# A nanobody at the surface of THEM4

The target, acyl-coenzyme A thioesterase THEM4: MSASNRVSDTANPSVDLSGEEGWNEFDAPSLVGDSLRFVSGEPDGNRFRTRYYRDAEQHLHARIWFGPETEGPPGHAHGGSIAAVMDEALGLAAWAAGYPIVVGNLNVSFRAMLPIKKVVTLESQVVSVEGRKVMIHGKLFCDEETVYAEGQCLCITIPGR

The starting nanobody (VHH): EVQLVESGGGLVQPGGSLRLSCAASGFNFDDYAMSWVRQAPGKGLEWVATIFVNGEITDYVDSVQGRFTISRDNAKKSLYLQMNSLRAEDTAVYYCARPFFRDEDNGGDNPKRGQGTLVTVSS

The site has three parts. In the middle, a target helix ends in the G98–P100 loop, which meets the binder's CDR1 and CDR2 beside target L31 and W95. On one side, the polar target segment R54–H59 faces CDR2 and the framework. On the other, CDR3 lies against the valine-rich target strand Q125–V129.

All structures and binding effects here are computational predictions, with no experimental measurement behind them. Numbering is sequential along each chain and follows no antibody scheme. Each candidate makes two replacements in the best design so far and is compared with it, so outcomes belong to pairs.

## The central loop and the neighbouring strand

The first candidate, A33F with P99M, is predicted to bind far worse than the start. Binder A33 sits against target G98 and Y99, with a backbone hydrogen bond to the latter, while binder P99 rests on target A97. The variant has no reliable pose, but two larger side chains may leave too little room for this close approach.

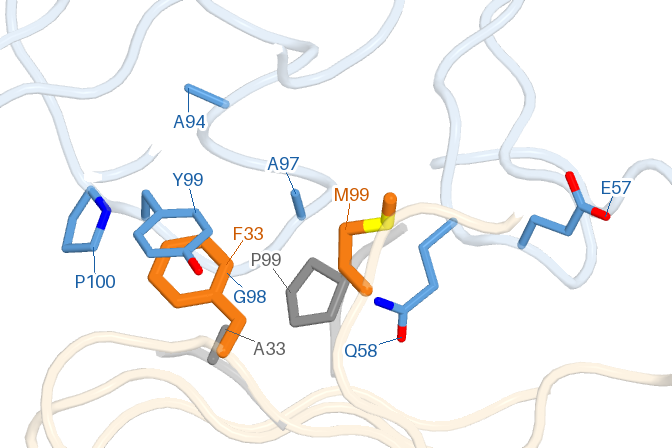
A33F and P99M are laid onto the earlier design's pose near target A97–P100, with old side chains gray, new ones orange and target residues blue. Each close-up shows one of several predicted models, with close polar atoms joined by dashes; some don't hold up in repeat predictions, and the text doesn't count them.

Combining F52W with D103Y is predicted to be very damaging. Binder F52 nestles among target L31, W95, G98 and P100, whereas binder D103 has no consistent partner. An indole may be too bulky where the phenyl ring fits, although the new complex is too uncertain to show this.

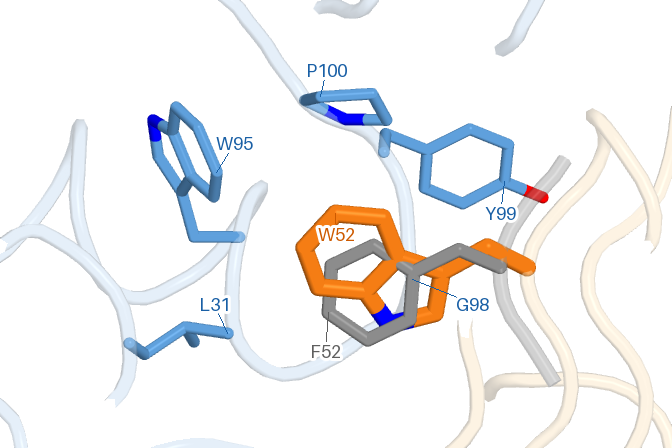
F52W is shown with target L31, W95 and G98–P100.

With D31N and F101L, predicted binding is again much worse. Binder D31 only grazes target Y99, V129 and G131, while F101 covers target V126–S128. Leucine keeps the hydrophobicity but gives up the ring's broad face; without a dependable pose, the cause stays open.

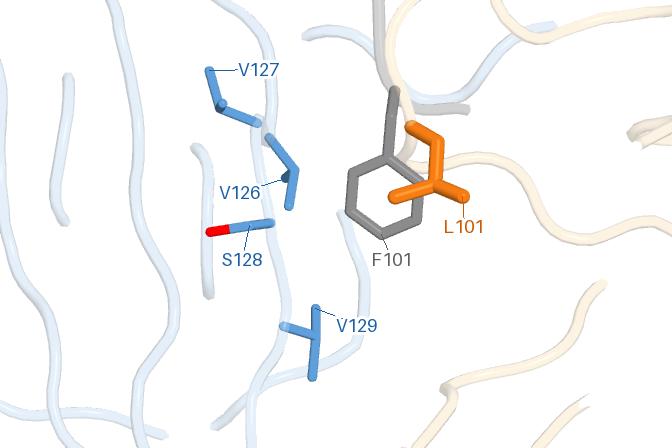
F101L is shown beside target V126–V129.

The pair F100R and F101I is predicted to be advantageous, and becomes the best design so far. Binder F100 only brushes the surface, but R100 lies against target E57 and H59 and forms a salt bridge with the glutamate. Binder I101 retains target V126 and S128, and R102 gains a backbone hydrogen bond with target V126. Binder F52 also picks up target Y99, though Y32 leaves target V129 and both W47 and T50 lose hydrogen bonds to target Q58. A polar residue facing polar neighbours, followed by a β-branched one suited to strand geometry, plausibly outweighs those losses.

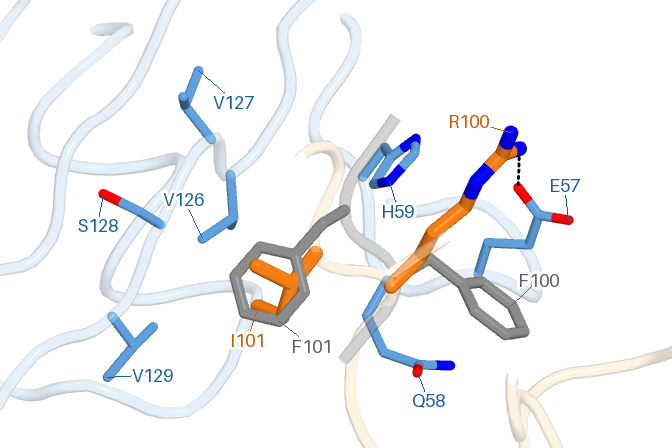
F100R and F101I are shown with target E57–H59 and V126–V129.

Adding P99G and R100Y is predicted to do severe damage. The replacements remove the proline that meets target A97 and the charge that pairs with target E57. No trustworthy pose emerges, and glycine may also make the base of CDR3 too flexible.

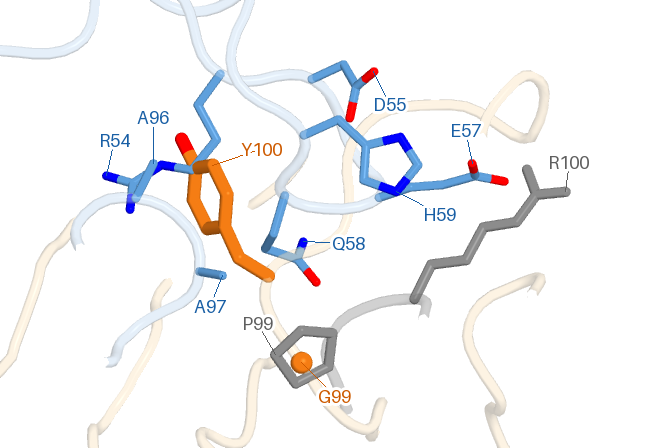
P99G and R100Y are laid onto the earlier design's pose near target E57, H59 and A97.

## CDR2 and CDR3 across the site

The candidate with V53Y and I101Q is predicted to bind far worse. Binder V53 touches target Y99 and shares a backbone hydrogen bond with target G98. Tyrosine loses that bond, instead reaching target P100 and T157 and bonding to the backbone of target I158. Binder Q101 keeps target S128 but loses V126. The added contacts apparently cannot repay a lost backbone bond and a lost hydrophobic contact.

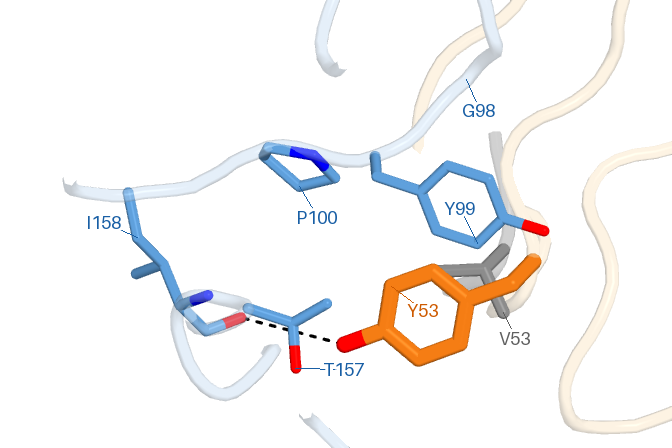
V53Y is shown with target G98–P100, T157 and I158.

T50I together with D59W is predicted to be strongly damaging. Binder T50 lightly touches target R54, Q58, A97 and G98, and binder D59 forms a salt bridge with that arginine. The variant cannot be placed with confidence, but tryptophan cannot supply the charge, and both replacements bring hydrophobic bulk beside polar residues.

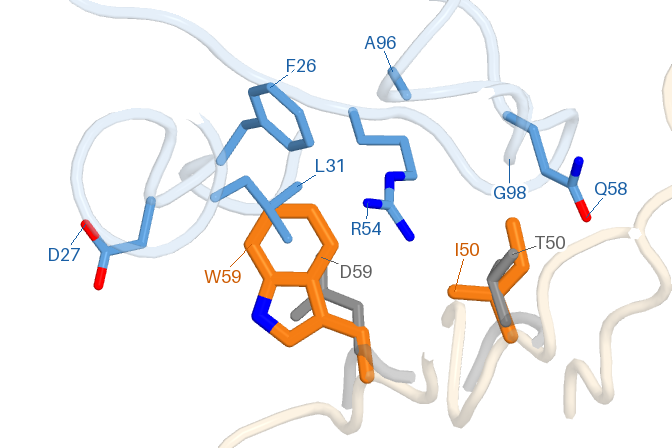
T50I and D59W are shown with target F26, L31, R54 and Q58.

For Y32F with D103W, the prediction is much worse binding. Binder position 32 trades a glancing contact with target Y99 for a firmer one with V129. Binder D103 by now pairs backbone to backbone with target V127; tryptophan still bonds to that residue's backbone and adds target S128, but the original pairing is gone. Hydrogen bonds to target Q58 even return, so the contacts do not readily explain so large a loss.

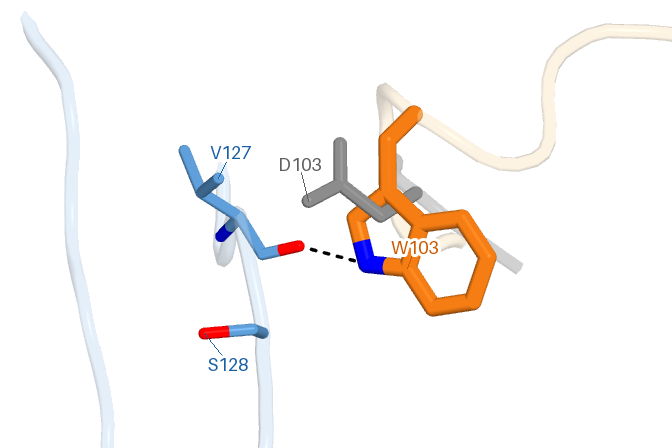
D103W is shown beside target V127 and S128.

V53G and R100Y are together predicted to bind worse. Binder G53 loses both the bond to target G98 and the contact with target Y99, while Y100 merely skims target E57 and H59, without a salt bridge. Binder A33 also loses its packing against target Y99, suggesting a looser hold on the central loop.

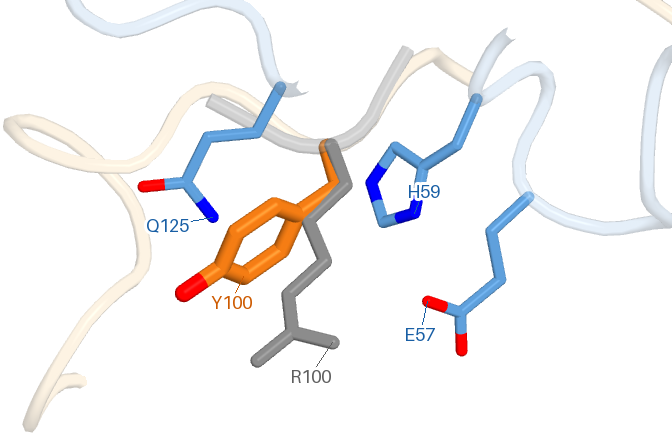
R100Y is shown with target E57, H59 and Q125.

## The polar segment and the patch beside it

Pairing E56Q with D59M is predicted to be highly damaging. Binder position 56 stays at the fringe, near target G160 and R161. Binder M59 finds hydrophobic company in target F26 and L31 but gives up the salt bridge to target R54, and binder W47 loses target Q58. The charge pair seems to be worth more than the new packing.

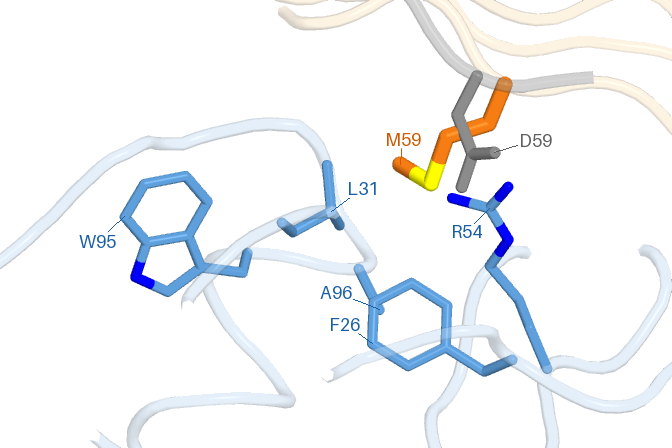
D59M is shown with target F26, L31 and R54.

The candidate carrying S35L and R100E is predicted to bind worse. Binder S35 scarcely reaches target Q58, whereas leucine contacts both it and target E57. Binder E100, however, withdraws from target E57 and H59, keeping only a faint touch on V126. Repulsion between the two glutamates is a reasonable explanation.

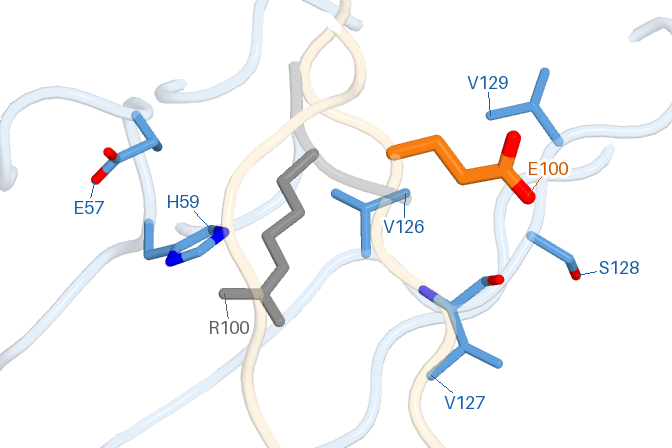
R100E is shown with target E57, H59 and V126–V129.

F52Y with R102S is predicted to be damaging. Binder Y52 gains a hydrogen bond to the backbone of target W95 but loses target L31 and Y99, and neighbouring V53 loses its bond to target G98. Binder S102 keeps the backbone bond with target V126 while shedding arginine's contacts with target Q125 and V127. One new hydrogen bond probably cannot offset poorer packing in two places.

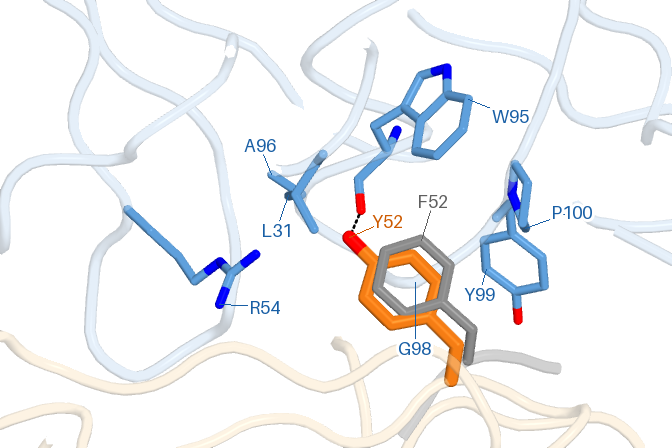
F52Y is shown with target L31, W95 and G98–P100.

N54D with R100S is predicted to bind better, and both replacements are carried forward. Binder N54 only grazes target P100 and G160, whereas D54 lies against target R161, whose positive charge should suit it, although no salt bridge is modelled. Binder S100 exchanges the salt bridge with target E57 for a hydrogen bond to target H59. A positive charge at position 100 therefore seems dispensable, at least in this pairing.

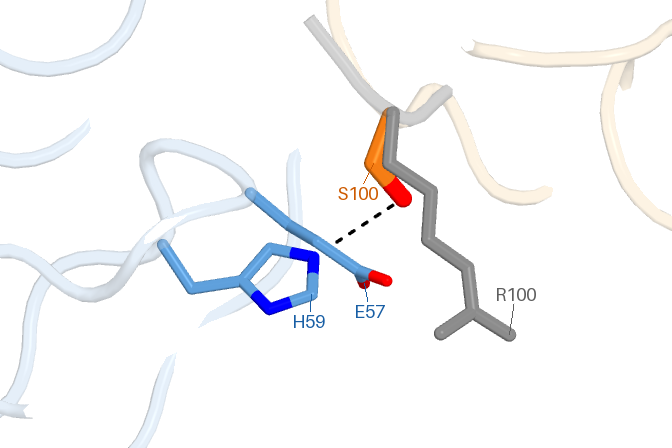
R100S is shown beside target E57 and H59.

## The CDR2 turn and the flanks of CDR3

V53P and P111L bring a large predicted loss of binding. Binder P111 has no lasting target contact, while V53 supplies the backbone bond to target G98. Proline lacks an amide hydrogen and restricts the backbone, so it may disrupt that bond, though there is no reliable pose to confirm it.

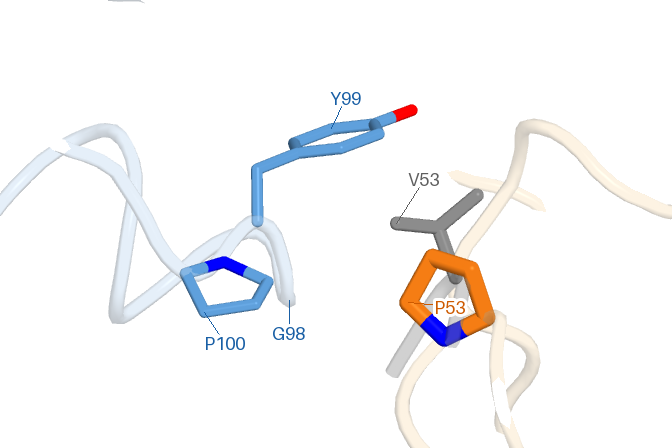
V53P is shown with target G98–P100.

The combination of D59S and R98Q is predicted to be severely damaging. Binder D59 now touches target L31 as well as bridging to target R54, and serine is shorter and uncharged. Binder R98 hardly meets target Q58, but could help shape CDR3. The variant's placement is uncertain, so either replacement might contribute.

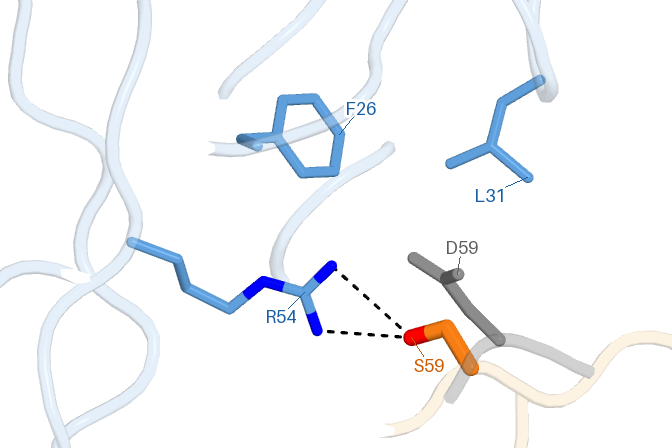
D59S is shown with target F26, L31 and R54.

With S35T and R102H, the nanobody is predicted to bind far worse. Binder T35 makes firmer contact with target Q58. Binder H102 retains target Q125 and the backbone bond to V126, but loses V127. Its neighbours suffer too: I101 leaves target S128, and D103 loses both its packing and its backbone bond with target V127. This suggests that CDR3 is partly peeling off the strand.

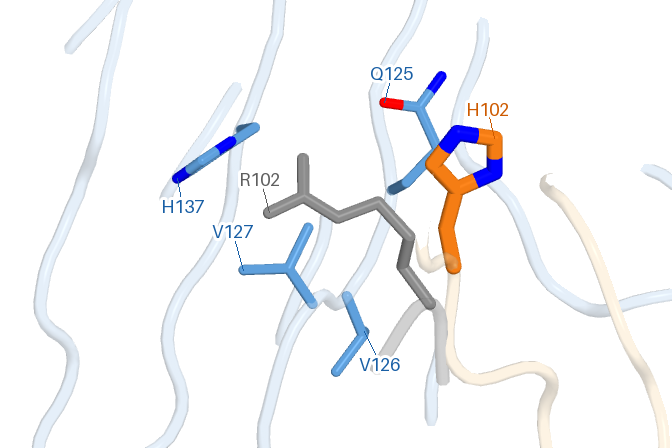
R102H is shown with target Q125–V127 and H137.

F52I alongside D54L is predicted to be very damaging. Isoleucine removes the ring that spans target L31, W95 and G98–P100, and leucine removes the negative charge beside target R161. No convincing pose results, plausibly because both shape and charge match less well.

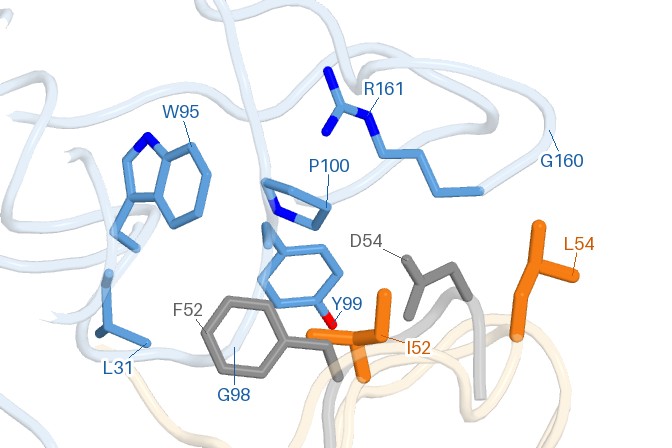
F52I and D54L are laid onto the earlier design's pose near target L31, W95, G98–P100 and R161.

## The interface as a whole

The best design overall carries N54D, F100S and F101I. It is predicted to bind far better than the start, with a confidently modelled interface.

Its sequence: EVQLVESGGGLVQPGGSLRLSCAASGFNFDDYAMSWVRQAPGKGLEWVATIFVDGEITDYVDSVQGRFTISRDNAKKSLYLQMNSLRAEDTAVYYCARPSIRDEDNGGDNPKRGQGTLVTVSS

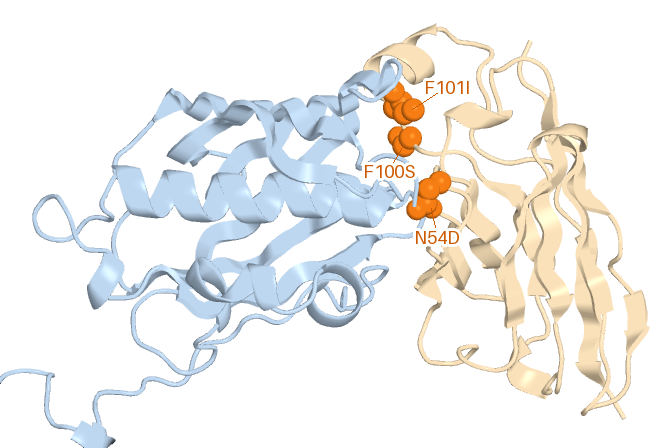
The final complex shows the target in pale blue and the binder in pale orange, with side chains that differ from the start as orange spheres.

At the target's central loop, the predictions favor a close fit from binder A33, F52 and V53: a small residue, a plain aromatic ring and a compact hydrophobe, with backbone bonds to target G98 and Y99. Along the strand, they favor β-branched, hydrophobic I101 and long R102, with the backbones of binder 102 and 103 paired to target V126 and V127.

Around that core, they favor matched polar groups: binder D59 for target R54, binder D54 near target R161, and serine or arginine at binder 100 for target H59 or E57. Binder W47 covers target R54 and Q58, and in the final model K112 supplies a salt bridge to target E57.

Since all replacements come in pairs, each preference is an inference. With that caution, the predictions argue against uncharged residues at binder 59, aromatic or acidic ones at 100, reshaping 52 or 53, and any added contact that costs a backbone hydrogen bond.